Engineer: What is the target? Its sequence is MLDELADEFGYMQAGMELKKARERTRLMISTRTAATCDYVEAVRSMTAINFVADAFNGKVDTVLTNVKHDNYGTLAQQIKDAYALVNHLGKPFKDARILPEYLQARLEELHWATVAHELKMKEREWTCYI

The starting nanobody is QVQLQESGGGLVQAGDSLRLSCAASGRINSNYNMGWFRQAPGKEREFVAGIGWIDGSTHYADFVKGRFTISRDNVKNTVYLQMNSLKPEDTAVYYCAALRVVYRGRRIIDHPYWGQGTQVTVSS

In silico complex, binder last:
């Protein structure tokens, strides 16, 4: 499974990857590639998109505050559940929905947040492990 | 290959001061946590002091009680342990250590390095 040539990420590099992931999600919101709907009229379209994006982002931001040791899988499932719920609730608004690419972007954000957290914790425990 | 070289040990009287140095090779750079451990005969190696690379924070074992100070010179790639008010119970081989923690291939991997040690002997 492990690639012998895989990149190594110290705490600083993991933090940079997290920053990149956050910037990517911000860009997807501003370029309107995070969510979509089937309204033709621009104001209704933008309103529906903004509602599902805000609902999803609120849920995801809350999940991200709970990063702890070895809980990536639990938090990732909570984000996936939020994705399914928000998209279900968006159906009556001309299928307003979060796009799969945005779900993956938020999961990548969680991944790097978890990696950065683990590296920080391991470094602070250094005096006990040597 | 030896990447850490301690110096500055020796024989001193109780109450004296001594400064240990640990020169790191260019491969062990300022992105490593650095620290000092000691081992007296018949005892387990124990932590003395450490300095973190991320925030420069310092940590000391309880028995230090403010007598020792760890510092780092990133230009010289060297870590120091200033030992004041030395006691006979400080007699030990003092080891420099370096640790880097990385994420690679979905695993957290640590890379510890040890020096060969320098003898500190405190006579009463």

Analyst: It is a bacterial DUF4041 domain-containing protein, possibly just one domain of it. All structures and outcomes here come from computer prediction, with no assay behind them.

Engineer: Where is the site?

Analyst: Numbering each chain sequentially, it covers the target's acidic loop from Asp3 to Gly10, the helix residues just after it, and a mostly helical stretch from His111 to Ile130. All three of the nanobody's CDR loops and some framework residues touch it.

Engineer: What does the swap N33S in CDR1 do?

Analyst: It is predicted to boost binding. Asn33 rests against the target's Glu123 and Trp126. Serine keeps both contacts and hydrogen-bonds to Glu123, while the binder's Trp53 gains a backbone hydrogen bond to that residue. A small hydroxyl side chain seems to suit the spot. This mutant becomes the baseline, the best design so far.

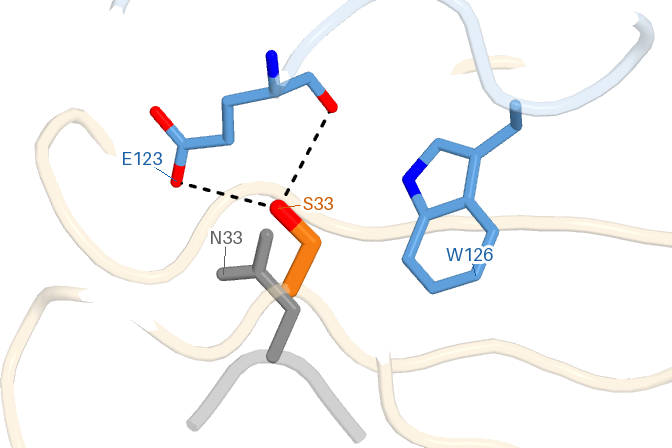
N33S is shown with the old side chain in gray, the new one in orange, and the target's Glu123 and Trp126 in blue. Each close-up shows one of several predicted models, with close polar atoms joined by dashes; only those that persist from model to model count as bonds in the text.

Engineer: What about I54L+Y103E, in CDR2 and CDR3?

Analyst: That scores far below the baseline. Ile54 normally touches the target's Tyr11 and Glu123. Tyr103 nestles among the target's Phe9, His111, Trp112, Val115 and Leu119, a largely hydrophobic pocket where a carboxylate would probably be unwelcome. But the mutant cannot be placed reliably on the target, and the two effects cannot be separated.

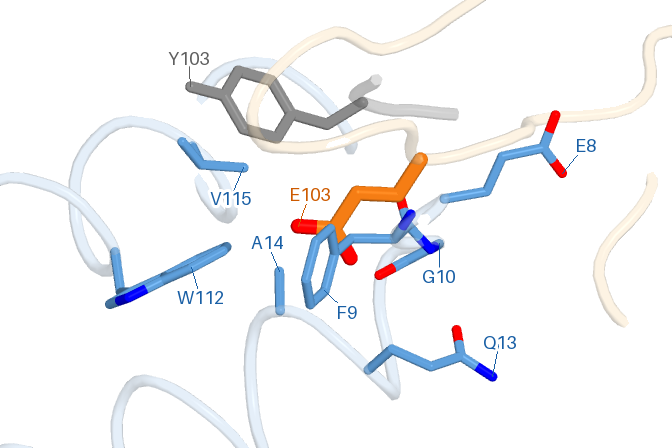
Y103E is laid onto the earlier design's pose, near the target's Phe9, Trp112 and Val115.

Engineer: And L99F+Y103R, both in CDR3?

Analyst: Binding is predicted to diminish sharply, again without a trustworthy arrangement of the complex. Phenylalanine adds bulk where Leu99 meets the target's Trp126, and arginine replaces the ring at 103 with a flexible, charged chain. Either could be responsible.

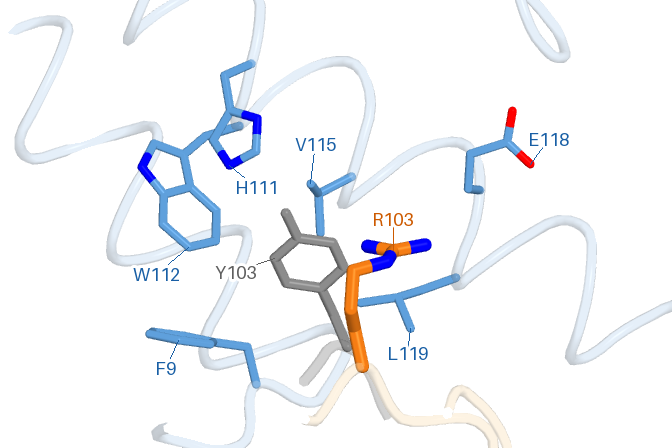
Y103R is laid onto the earlier design's pose, near the target's Phe9, His111, Trp112 and Leu119.

Engineer: How does L99K+P112H fare in the same loop?

Analyst: It outperforms the baseline in silico, and both swaps carry forward. Leu99 touches only the target's Trp126. Lysine keeps that contact, adds Glu123, and hydrogen-bonds to the backbone of Lys122 and Glu125, plausibly because its long chain delivers an amine to the carbonyls there. Neither residue at binder position 112 makes steady contact, although removing proline could alter the loop, so the credit stays with the pair.

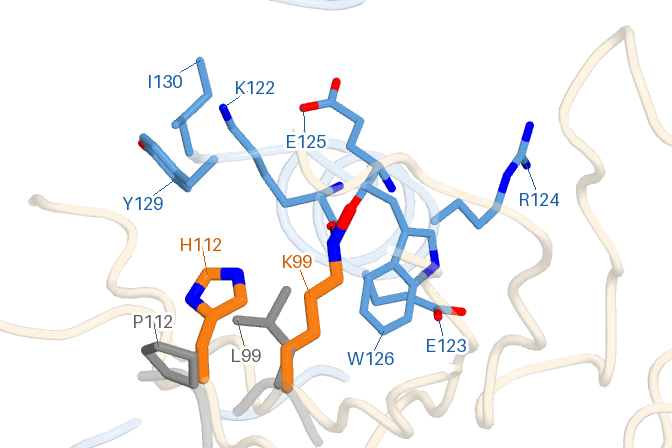
L99K+P112H is shown with the target's Lys122, Glu123, Glu125, Trp126 and Tyr129.

Engineer: What happens with Y103E alone?

Analyst: The mutant is predicted to bind worse. Glutamate preserves the main-chain hydrogen bond with the target's Phe9 and still touches Val115, but loses the packing against Phe9, His111, Trp112 and Leu119. The backbone bond apparently cannot make up for a poorly filled pocket.

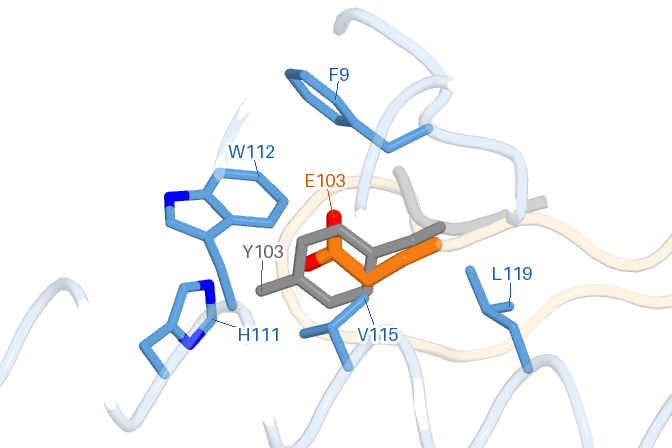
Y103E is shown with the target's Phe9, His111, Trp112, Val115 and Leu119.

Engineer: What of its neighbor, with R104K?

Analyst: It scores about level, so arginine stays. Arg104 forms a salt bridge with the target's Glu8 and hydrogen-bonds to the backbone of Asp3, Glu4 and Ala6. Lysine loses those bonds but still lies along Glu4, Ala6 and Glu8. A long, positive side chain may be enough beside this acidic loop.

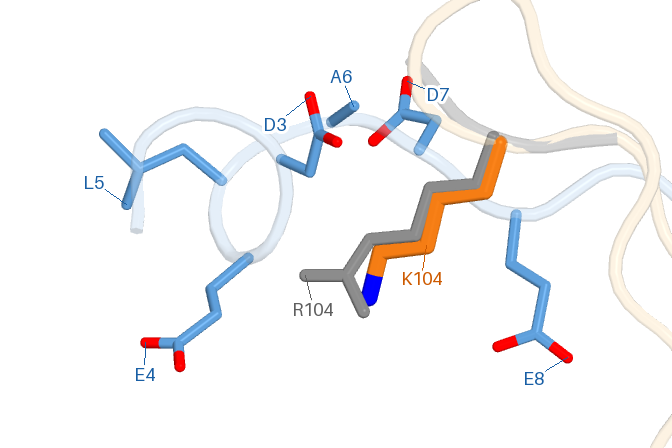
R104K is shown with the target's Asp3, Glu4, Ala6 and Glu8.

Engineer: And H111R in the binder's CDR3?

Analyst: Predicted binding is essentially unchanged, and the swap is not kept. The histidine only grazes the target's Glu8. Arginine forms a salt bridge with it, but the binder's Arg104 loses its own, so one bridge seems simply to replace another.

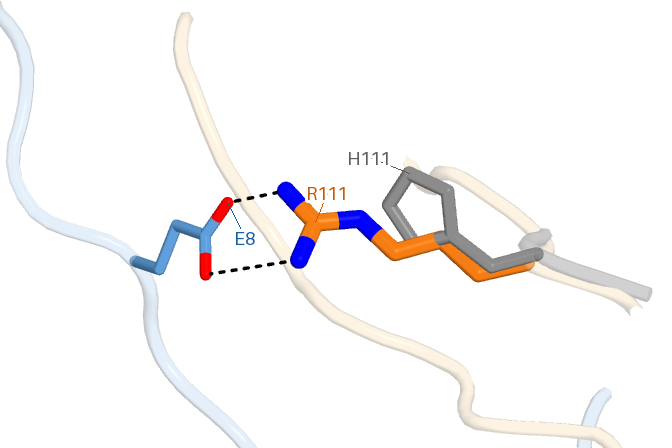
H111R is shown with the target's Glu8.

Engineer: What does S33N+W53F do across CDR1 and CDR2?

Analyst: It underperforms in silico. Asn33 keeps a hydrogen bond to the backbone of the target's Glu123 but loses serine's other bond to that residue. Trp53 contacts the target's Tyr11, Met12 and Glu123, whereas phenylalanine just brushes Met12. The binder's Ile54 also loses contact with Lys120 and Glu123. Both swaps may loosen this patch.

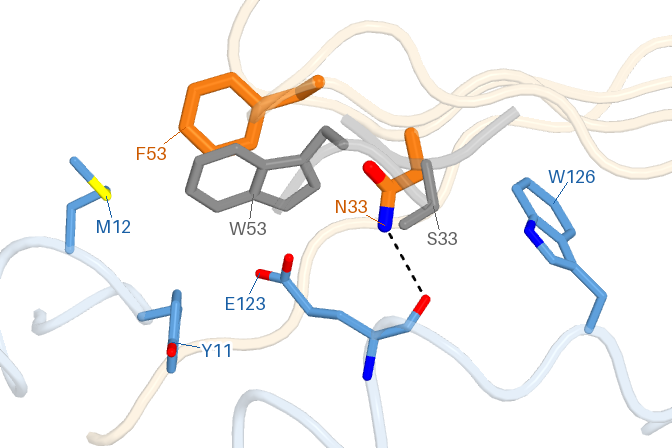
S33N+W53F is shown with the target's Tyr11, Met12, Glu123 and Trp126.

Engineer: How about S33N+V101I, the latter in CDR3?

Analyst: That is predicted to bind far worse. Asn33 makes no hydrogen bond to the target's Glu123 here. Ile101 keeps valine's contacts with Leu119 and Lys122 but loses Glu123, as does the binder's Lys99. Extra bulk at both positions may disturb the fit around that glutamate, though neither swap is isolated.

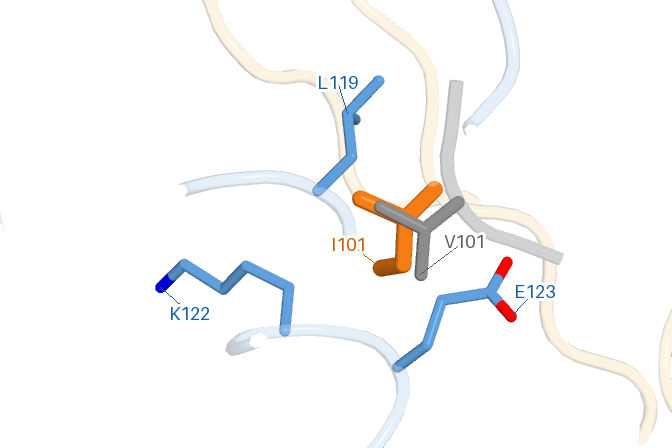
V101I is shown with the target's Leu119, Lys122 and Glu123.

Engineer: What does Y103D give?

Analyst: It scores far below the baseline. Aspartate retains the main-chain bond and touches the target's Phe9 and Val115, but no longer reaches His111, Trp112 or Leu119. As with glutamate, a charge probably substitutes poorly for the ring. The contacts don't explain why this drop is larger.

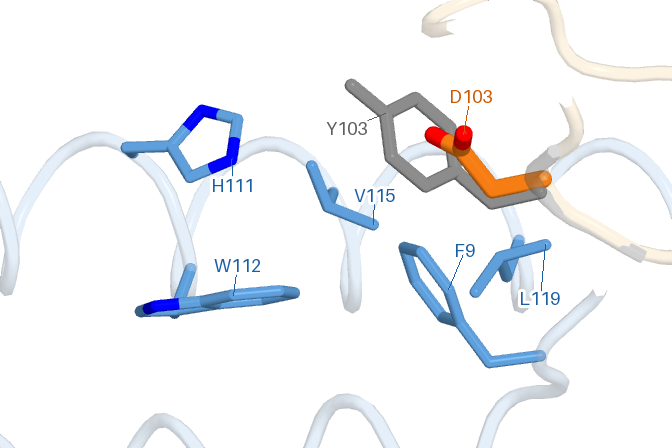
Y103D is shown with the target's Phe9, His111, Trp112, Val115 and Leu119.

Engineer: What about W53Y+D110E, in CDR2 and CDR3?

Analyst: The pair is predicted to boost binding and joins the baseline. Tyr53 gives up the target's Met12, keeps Tyr11 and Glu123, and makes a backbone hydrogen bond to Glu123. Asp110 has no lasting contact, while the longer glutamate reaches the target's Lys122. The opposite charges may help, though no salt bridge appears. Either swap could account for the gain.

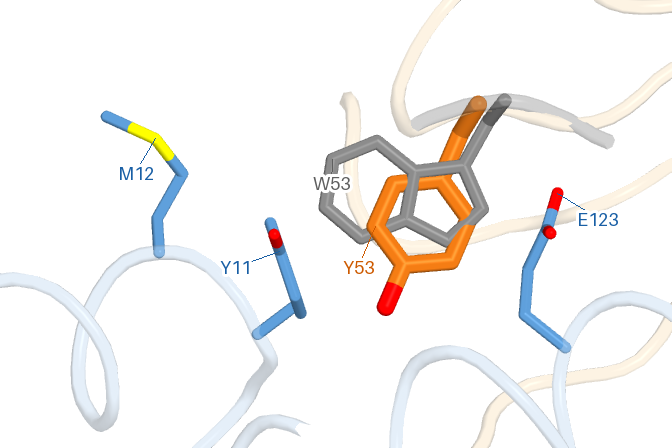
W53Y is shown with the target's Tyr11, Met12 and Glu123.

Engineer: And S33N by itself on this baseline?

Analyst: It underperforms in silico, so serine stays. Asparagine actually adds contact with the target's Glu123, including a bond to its backbone, so local contacts don't explain the result. However, the binder's Lys99 loses Trp126 and its Ile108 loses Lys122, suggesting that the larger residue unsettles CDR3. The outcome agrees with the earlier comparison of these two residues.

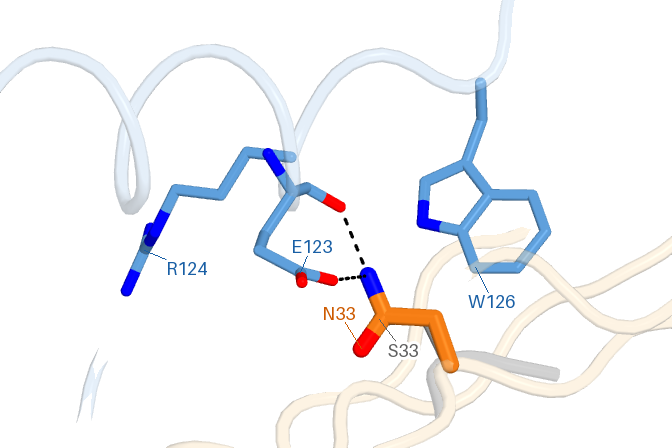
S33N is shown with the target's Glu123, Arg124 and Trp126.

Engineer: What does R104K do in this background?

Analyst: It scores about even and is not adopted. Lysine touches only the target's Glu8, giving up the salt bridge and arginine's bonds to the Glu4 and Ala6 backbone. Those particular bonds again look dispensable.

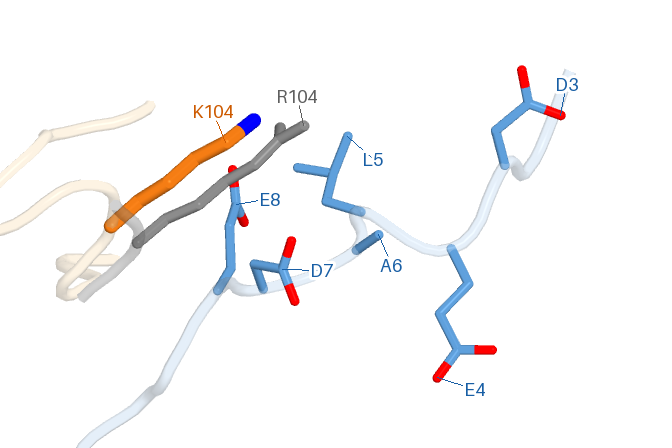
R104K is shown with the target's Glu4, Ala6 and Glu8.

Engineer: How does S33F+K99L fare?

Analyst: Predicted binding diminishes greatly. Phe33 lies against the target's Glu123, Trp126 and Thr127 but cannot make serine's hydrogen bond. Leu99 keeps Trp126 but loses lysine's bonds to the backbone of Lys122, Glu123 and Glu125. Together they replace polar links with hydrophobic contact, which seems a poor trade here.

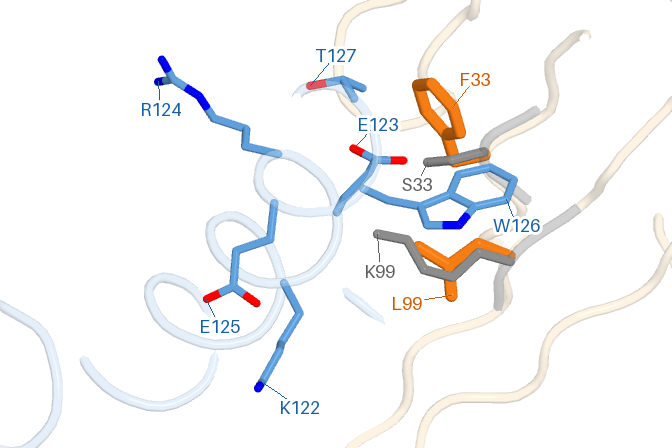
S33F+K99L is shown with the target's Lys122, Glu123, Glu125, Trp126 and Thr127.

Engineer: And G105V+I108R in CDR3?

Analyst: This mutant is predicted to bind much worse. Gly105 skims the target's Asp3 and Ala6, while valine has no steady contact and may restrict the loop's turn. Arg108 gains a salt bridge with the target's Glu118, but loses isoleucine's contact with Leu119 and brings a positive charge near Lys122. The binder's Tyr103 also loses its packing against Phe9. Repulsion, loop strain or both could outweigh the new bridge.

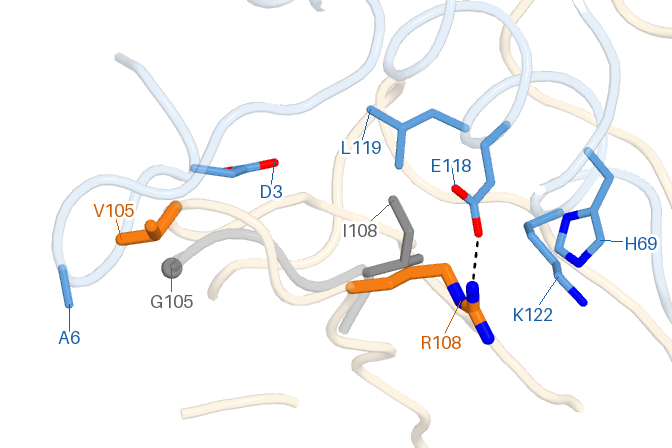
G105V+I108R is shown with the target's Asp3, Ala6, Glu118, Leu119 and Lys122.

Engineer: What about N31T in CDR1?

Analyst: It makes no clear difference in silico, and the baseline stands. Asn31 only glances off the target's Gly10 and Gln13, and threonine makes no persistent contact. A few contacts shift elsewhere, including loss of the salt bridge from the binder's Asp55 to Arg124, at no evident net cost.

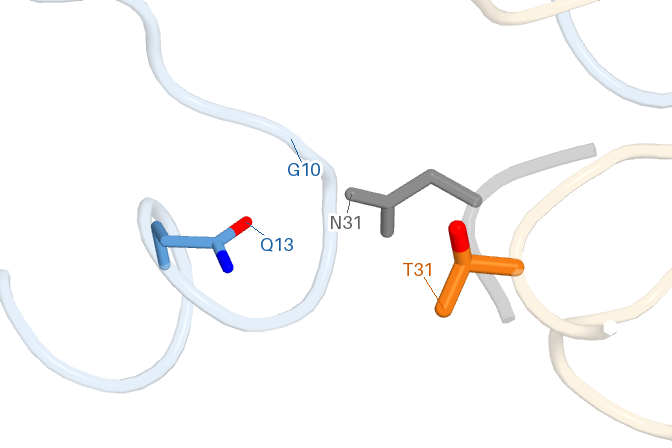
N31T is shown with the target's Gly10 and Gln13.

Engineer: Which design is best overall?

Analyst: The one carrying N33S+W53Y+L99K+D110E+P112H. It scores far above the start, with moderate confidence in its predicted interface. Its sequence is QVQLQESGGGLVQAGDSLRLSCAASGRINSNYSMGWFRQAPGKEREFVAGIGYIDGSTHYADFVKGRFTISRDNVKNTVYLQMNSLKPEDTAVYYCAAKRVVYRGRRIIEHHYWGQGTQVTVSS

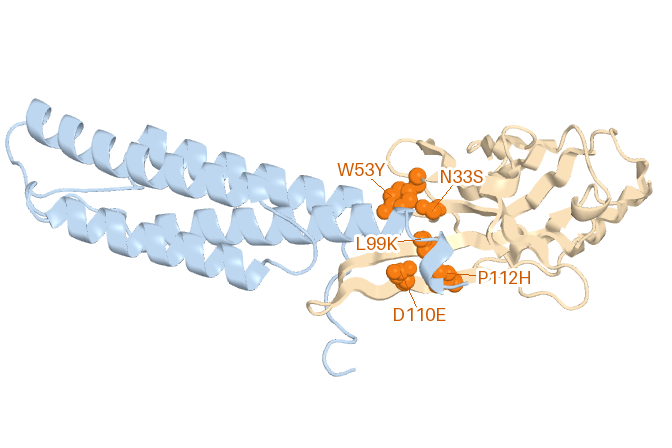
The final complex is shown with the target in pale blue, the binder in pale orange, and side chains that differ from the start as orange spheres.

Engineer: So what does this target want from a binder?

Analyst: The predictions favor tyrosine at binder position 103, filling the pocket of the target's Phe9, His111, Trp112, Val115 and Leu119. Around the target's Glu123 and Trp126, they favor a small hydrogen-bonding serine at 33. They also favor lysine at 99 reaching the target's backbone, tyrosine at 53 beside Tyr11, and glutamate at 110 near Lys122, though each of these arrives in a paired swap, as does His112.

Binder position 104 accepts arginine or lysine along the acidic loop, and 31 and 111 tolerate the swaps tried. The clearest things to avoid are an acid at 103 and asparagine at 33. Paired swaps also caution against arginine at 103 or 108 and added bulk at 33, 101 or 105. An extra salt bridge does not by itself ensure better predicted binding, especially when it displaces another or costs hydrophobic contact.